The target is a bacterial pyruvate kinase C-terminal domain-containing protein.

Target sequence: MKVLWFEGPGPENTEATLRAARERAGELGIRYLVVATSTGRTGLKATEIFRGTGISVVCVTLHAGLWKKYCSPDPEVVRKAEGMGAKFLTATHSLMGNVEAAIKERFGGLPPVELIAHTLYLFSQGTKVAVEVAVMAADAGLIPVDEDVISVAGTDSGADTALVLKPAYSTDFFGLKVREVLAMPR

Starting minibinder sequence: SLEEKFERAFREMFPIMERLLREAAEEAGAGDNPSDDLQDEIFNEAMKRAEKDKPRIRKKYGMSEDDIDDFMEELRYRARRKLLGNRPTPF

This is the structural model for those sequences.
């Protein structure tokens, strides 16, 4: 109902973000939660907080090509979350860190999808990532595109942004709708 | 409070993170101006080494297993921003 505005970004906001998402999911009859997670810890916490709701939790990691440089899923954390029913997705990123990054590295310039990502950063880093992981989950067939879902992400780690979205496949990206902002940093 | 525990633990761990980062940089042969990719690899190595301090920090500050994991994530976030700036990760 009311947007939860945080004073700043970052993982300290993770529990508050996820609890706001759970509350609104119950009010709207949401059946799917998508969560960005690098080590899996945010995903596990989401799975724990959403336990007993009947909501399907889809956790989206960095693609494997970035694990050595940045952060990889912790196998024990992933196993625990999967044991509780969460699904994990590792795939090409829909907005950044993909083929366009290779094009930029070799040829320079600003790739068009990177411009979309930077536009979403105006709202928050978590906004860009929440849109990105929802498209990834839709393309993977792990969430439907004909009903609203909640997508949760943050800034570098954890969560600080939660959106109610009508998802879209990547080929129909502009059919995606941000229905509600549930939590976001100022 | 848990917030006070995190702040005290961060004050202890931040100088340790600075040392671990220097050591990892030296072992990687990094100069004064490493590329962004090399900086990220060095930072990730420093964080892996900082995992060795989890049991000690957990015990010293009276944290639960969930609390120490939350602290380590907060440490990663805050140390990255202080030591590498506001550069976004690729996600």
């Amino acid at each position: 109902m009311k947007v939860l505005w945080f004073e700043g970004p970052g993982p300290e906001n993770t529990e508050a973000t996820l609890r706001a998402a759970r509350e609104r999911a119950g009010e709207l009859g949401i059946r799917y939660l998508v969560v960005a997670t690098s080590t899996g810890r945010t995903g596990l916490k989401a799975t724990e907080i959403f336990r007993g709701t009947g909501i399907s939790v889809v956790c989206v990691t960095l693609h494997a090509g970035l694990w050595k440089k940045y952060c990889s899923p912790d196998p024990e954390v992933v196993r625990k979350a999967e044991g509780m029913g969460a699904k994990f997705l590792t795939a090409t990123h829909s907005l950044m860190g993909n083929v366009e990054a290779a094009i930029k590295e070799r040829f320079g310039g600003l790739p068009p999808v990177e411009l979309i990502a930077h536009t979403l950063y105006l709202f928050s880093q978590g906004t860009k990532v929440a849109v990105e992981v929802a498209v990834m989950a839709a393309d993977a067939g792990l969430i439907p595109v004909d009903e609203d879902v909640i997508s949760v992400a943050g800034t570098d780690s954890g969560a600080d942004t939660a959106l109610v979205l009508k998802p879209a496949y990547s080929t129909d990206f502009f059919g995606l709708k941000v229905r509600e902002v549930l939590a976001m940093p100022r | 409070s848990l917030e006070e525990k995190f702040e005290r633990a961060f004050r202890e761990m931040f100088p340790i993170m600075e040392r671990l980062l220097r050591e990892a940089a030296e072992e990687a042969g990094a100069g004064d101006n490493p590329s962004d990719d090399l900086q990220d690899e060095i930072f990730n190595e420093a964080m892996k080494r900082a995992e060795k301090d989890k049991p000690r920090i957990r015990k010293k500050y009276g944290m639960s297993e969930d609390d120490i994991d939350d602290f380590m994530e907060e440490l990663r976030y805050r140390a990255r921003r202080k030591l590498l700036g506001n550069r976004p990760t690729p996600f």

Every structure and effect described here is predicted, and none rests on a binding measurement.

## Candidate 1

What does R81->Y do in the binder's third helix?

Prediction: The mutation is predicted to be damaging. R81 only grazes target T155, and the variant cannot be placed reliably, so contacts do not explain the loss. The starting sequence remains the working design.

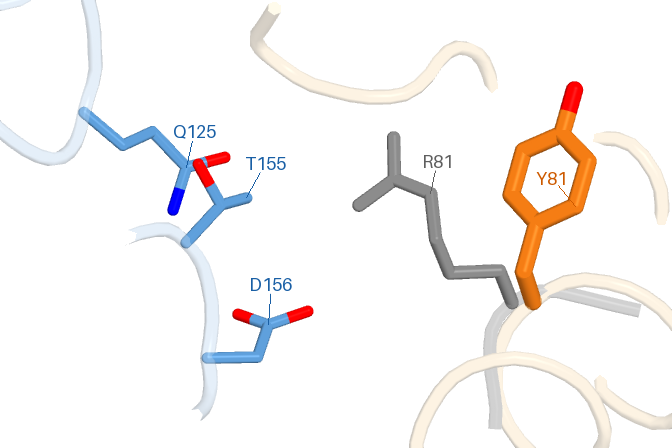
R81->Y overlaid on the earlier pose near target Q125, T155 and D156, with the old side chain gray, the new orange and target residues blue. Throughout, dashed lines are the polar contacts of just the one model drawn; the text follows the consensus of the predictions, so the two can differ.

## Candidate 2

How does D37->E fare in helix 2?

Prediction: A damaging effect is expected. D37 forms a salt bridge with target K69. Glutamate keeps the charge, yet the pose becomes uncertain, suggesting that length matters here. D37 stays.

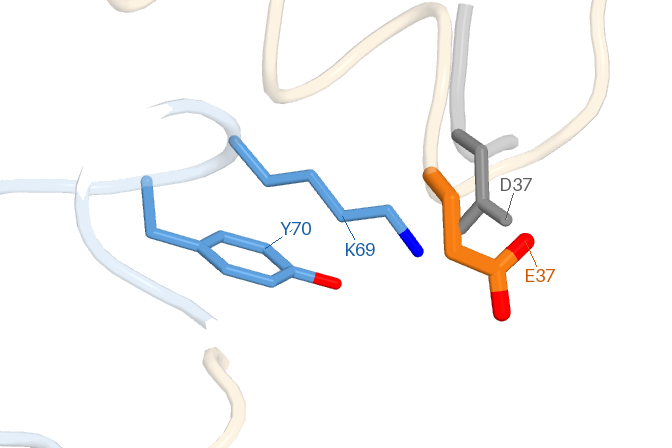
D37->E beside target K69 and Y70.

## Candidate 3

What follows from N44->S/E73->N/R76->A, across helices 2 and 3?

Prediction: The combination is predicted to be severely damaging and is dropped. The original residues hydrogen-bond to the target backbone at K68, G158 and Y70, respectively. Disturbing these together may explain why no dependable pose emerges, but no single mutation can be blamed.

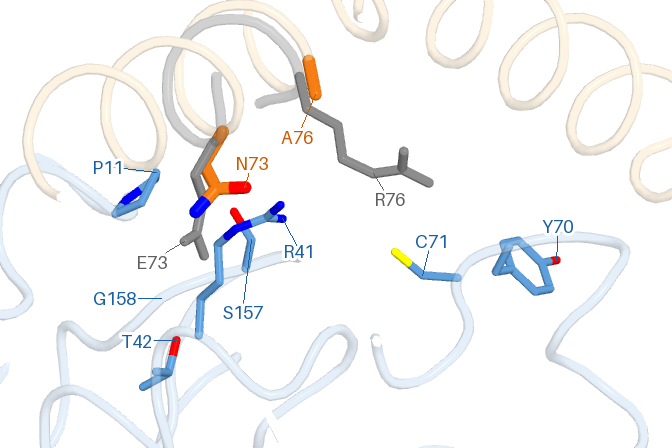
E73->N/R76->A overlaid on the earlier pose near target P11, Y70, C71 and G158.

## Candidate 4

What happens with E41->R in helix 2?

Prediction: This is expected to be highly damaging. Binder E41 rests against target K69. Arginine would put positive charge beside that lysine, and repulsion may be why the placement becomes uncertain. E41 stays.

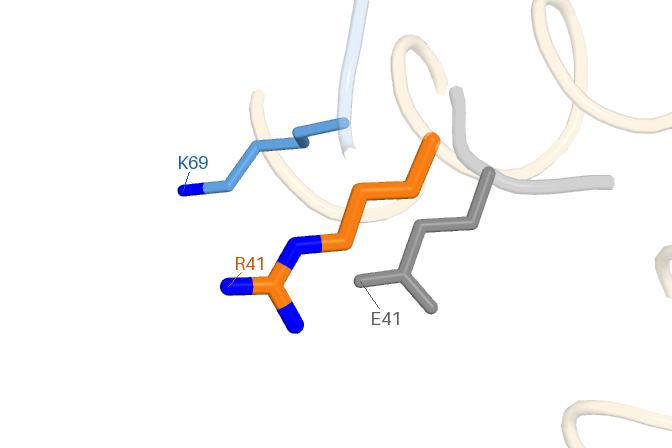
E41->R beside target K69.

## Candidate 5

How does the binder respond to N44->S/E74->R/R78->K in helices 2 and 3?

Prediction: The set is predicted to be advantageous and enters the working design. S44 keeps the hydrogen bond to target K68's backbone and adds one to Y70's. R74 lies against target E12, replacing an acid that probably repelled it. Position 78 makes no lasting contact either way.

Elsewhere, binder T89 and P90 gain hydrogen bonds to target D156 and K128, while binder D70 loses its salt bridge to target K45. Each mutation's share is unresolved.

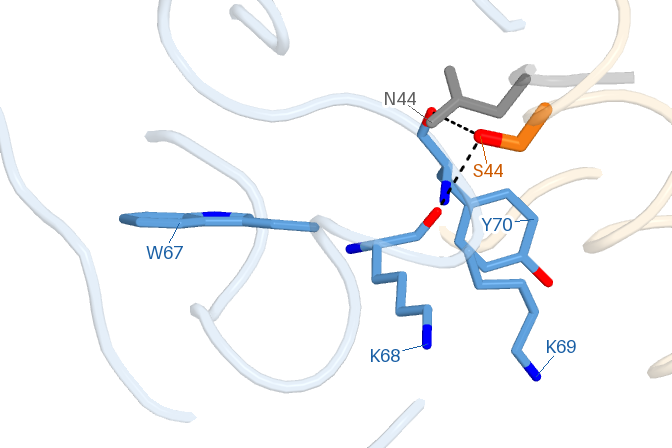
N44->S near target W67, K68, K69 and Y70.

## Candidate 6

What does R76->N/Y77->F/R80->K do in helix 3?

Prediction: It is predicted to be tolerated, with no clear change, and is not adopted. N76 gives up contact with target C71, while K80, like the arginine, just brushes target D156. F77 loses tyrosine's hydrogen bond to target P9 but still covers G10, P11 and T155, suggesting that the ring matters more than the hydroxyl.

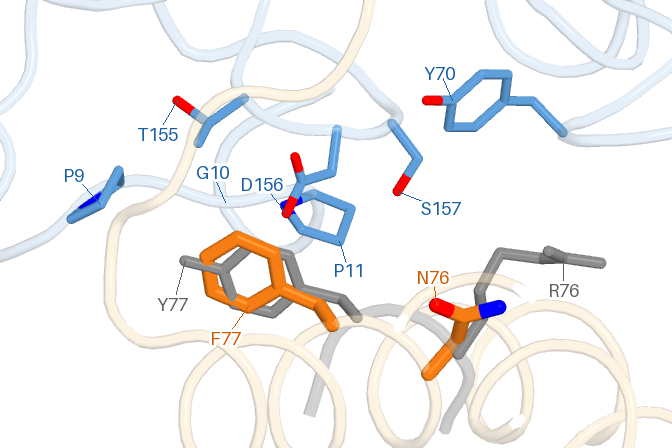
R76->N/Y77->F near target P9, G10, P11, Y70 and T155.

## Candidate 7

What comes of Y77->N/R81->K/P90->A, in helix 3 and the tail loop?

Prediction: A severely damaging effect is computed, so the working design stands. There, Y77 covers target G10 and P11, R81 forms a salt bridge with target D156, and P90 nestles against target L66 and Y70. The variant lacks a reliable pose, plausibly because two packing rings disappear together.

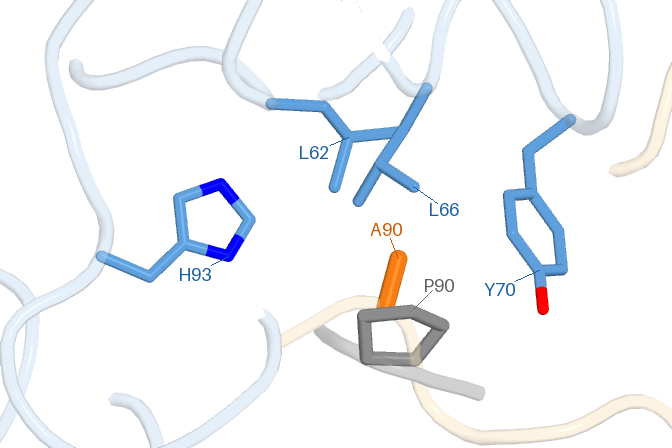
P90->A near target L62, L66, Y70 and H93.

## Candidate 8

How does F91->D fare at the binder's last position?

Prediction: It is expected to be highly damaging. F91 fills a largely nonpolar target pocket formed by A36, V60, T61, L62, H93, V129 and V133. Aspartate yields no convincing complex, probably because it is small and its charge is costly to bury. F91 stays.

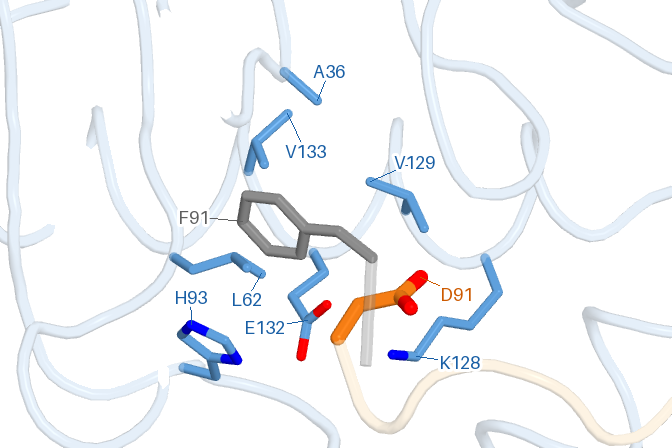
F91->D among target A36, L62, H93, V129 and V133.

## Candidate 9

What is the effect of E73->M/R76->M/R80->P in helix 3?

Prediction: These mutations are predicted to be strongly damaging and are discarded. Methionines cannot reproduce E73's hydrogen bond to target G158 or R76's charge beside target C71. R80 hardly reaches target D156, but proline could distort the helix. Any of these might explain the uncertain pose.

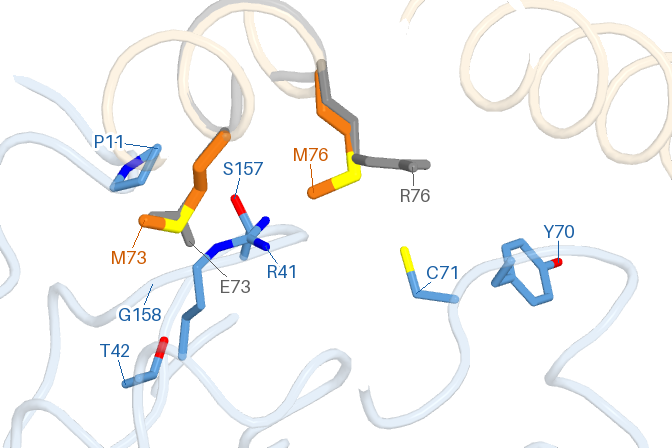
E73->M/R76->M overlaid on the earlier pose near target P11, C71, S157 and G158.

## Candidate 10

What does M63->V do in the loop before helix 3?

Prediction: Valine is predicted to be advantageous and joins the working design. Neither side chain touches the target consistently, although binder T89 gains a backbone hydrogen bond to target Q125. The benefit may be indirect, as local contacts do not explain it.

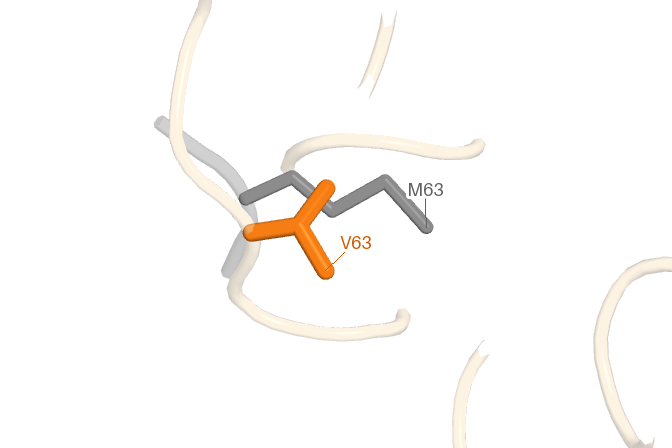
M63->V, with no target residue near enough to draw.

## Candidate 11

What follows from S44->Q/P88->K/F91->I, in helix 2 and the tail?

Prediction: The trio is expected to be severely damaging and is not kept. S44 hydrogen-bonds to target K68's backbone, P88 leans on target Y121, and F91 occupies the pocket. The variant has no trustworthy placement. Isoleucine may fill the pocket poorly despite being nonpolar, though either other mutation could contribute.

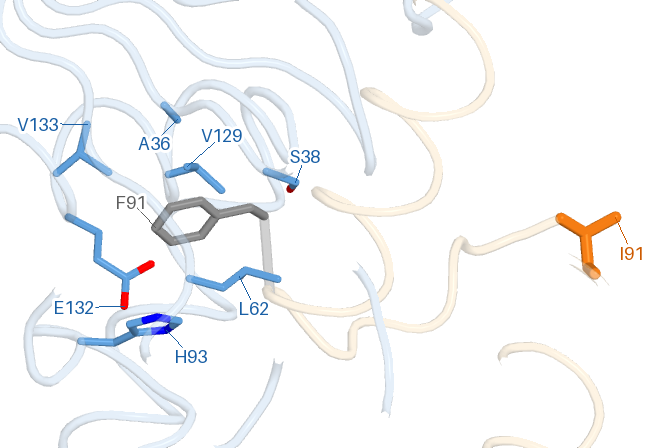
F91->I overlaid on the earlier pose among target A36, L62, H93, V129 and V133.

## Candidate 12

How does E73->D fare in helix 3?

Prediction: An advantageous effect is computed, and the working design takes D73. By now E73 only skims the target. Aspartate settles against target P11 and S157, with a salt bridge to R41 and a backbone hydrogen bond to S157. The shorter acid apparently fits better, and binder E51 also gains a salt bridge to target R41.

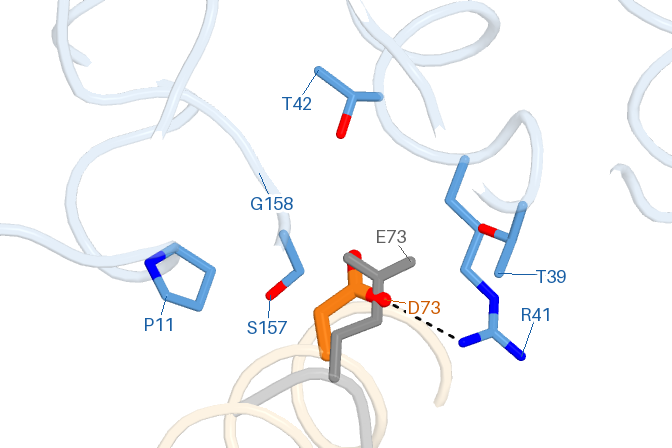
E73->D near target P11, R41, S157 and G158.

## Candidate 13

What happens with K48->Q/D69->N/L75->F in helices 2 and 3?

Prediction: Together they are predicted to be advantageous, and all are carried forward. N69 stays against target R41 but loses aspartate's salt bridge. Positions 48 and 75 have no persistent target contact before or after, so the contacts leave this gain unexplained.

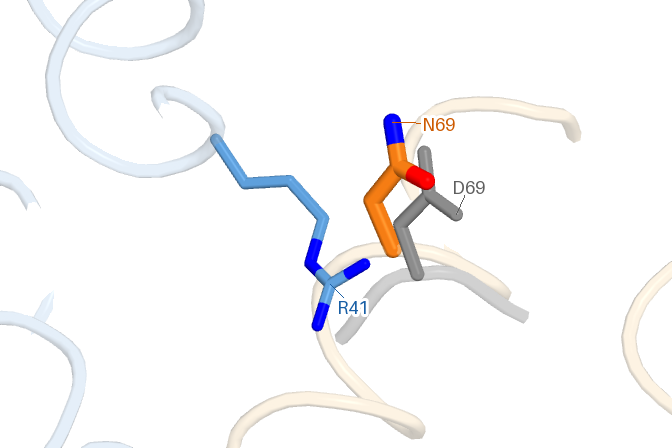
D69->N beside target R41.

## Candidate 14

What does R76->H do in helix 3?

Prediction: Histidine is expected to be highly damaging, so R76 stays. Arginine lies against target C71, whereas the variant's placement is unclear. Losing that contact is tolerated in candidate 6, so the trouble may be histidine's rigid ring.

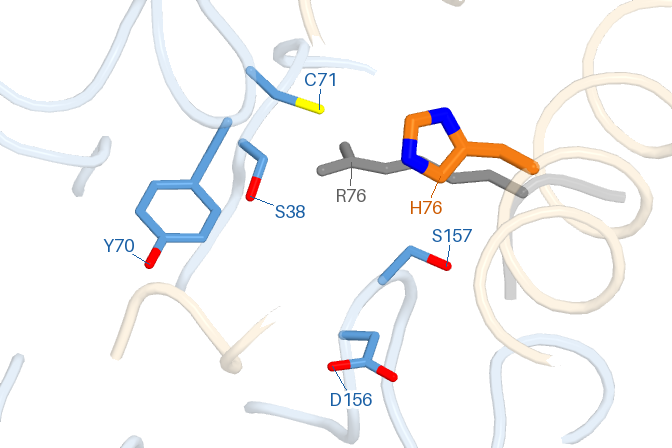
R76->H near target S38, Y70, C71 and D156.

## Candidate 15

How does the binder respond to Y77->L in helix 3?

Prediction: This is predicted to be severely damaging, and Y77 is retained. Tyrosine lies over target G10, P11 and T155, while leucine gives no dependable pose. Since phenylalanine is tolerated in candidate 6, this surface seems to prefer a flat aromatic ring.

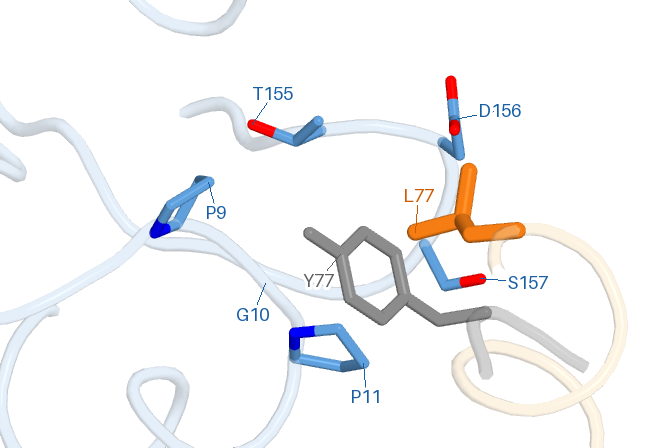
Y77->L overlaid on the earlier pose near target P9, G10, P11 and T155.

## Candidate 16

What comes of D70->L/R74->K/P90->D, in helix 3 and the tail?

Prediction: A strongly damaging effect is expected, leaving the working design unchanged. D70 grazes target P11, R74 meets target E12, and P90 tucks against target L62, L66 and Y70. Putting an acid on that nonpolar patch may explain the unreliable pose, but its effect is not isolated.

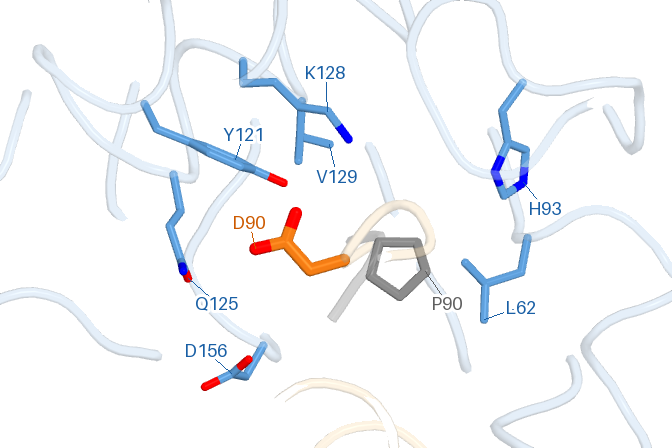
P90->D near target L62, H93, Q125 and K128.

## What the target wants

The best design is candidate 13, predicted to be far better than the start. It carries N44->S/K48->Q/M63->V/D69->N/E73->D/E74->R/L75->F/R78->K.

Final sequence: SLEEKFERAFREMFPIMERLLREAAEEAGAGDNPSDDLQDEIFSEAMQRAEKDKPRIRKKYGVSEDDINDFMDRFRYKARRKLLGNRPTPF

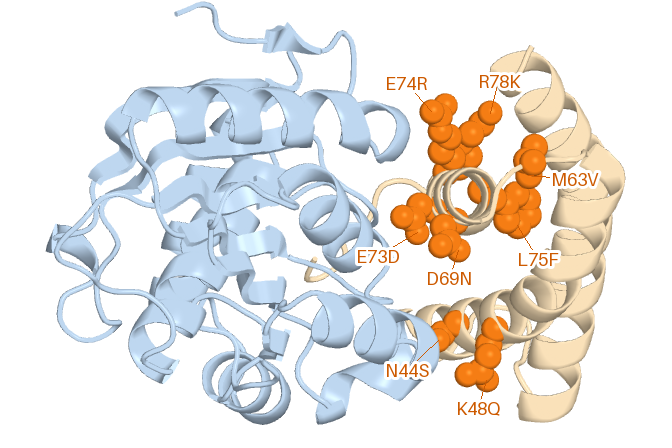
The final complex, with the target pale blue, the binder pale orange and side chains differing from the start as orange spheres.

The predictions favor rings at the binder's main packing sites: F91 in the nonpolar pocket, P90 against target L62, L66 and Y70, and an aromatic residue at 77 over target G10 and P11.

Around these, they favor acidic D37 and E41 beside target K69, and D73 beside target R41. Aspartate outperforms glutamate at both 37 and 73. Small, polar S44 against the target backbone and R74 beside target E12 are supported only as part of a group, as are binder Q48, N69 and F75. Binder V63 appears to help indirectly.

The predictions argue against an acid at 91, leucine at 77, arginine at 41, histidine at 76 and tyrosine at 81 of the binder. Replacing P90 or putting proline into helix 3 also looks risky, although that evidence comes only from combined mutations.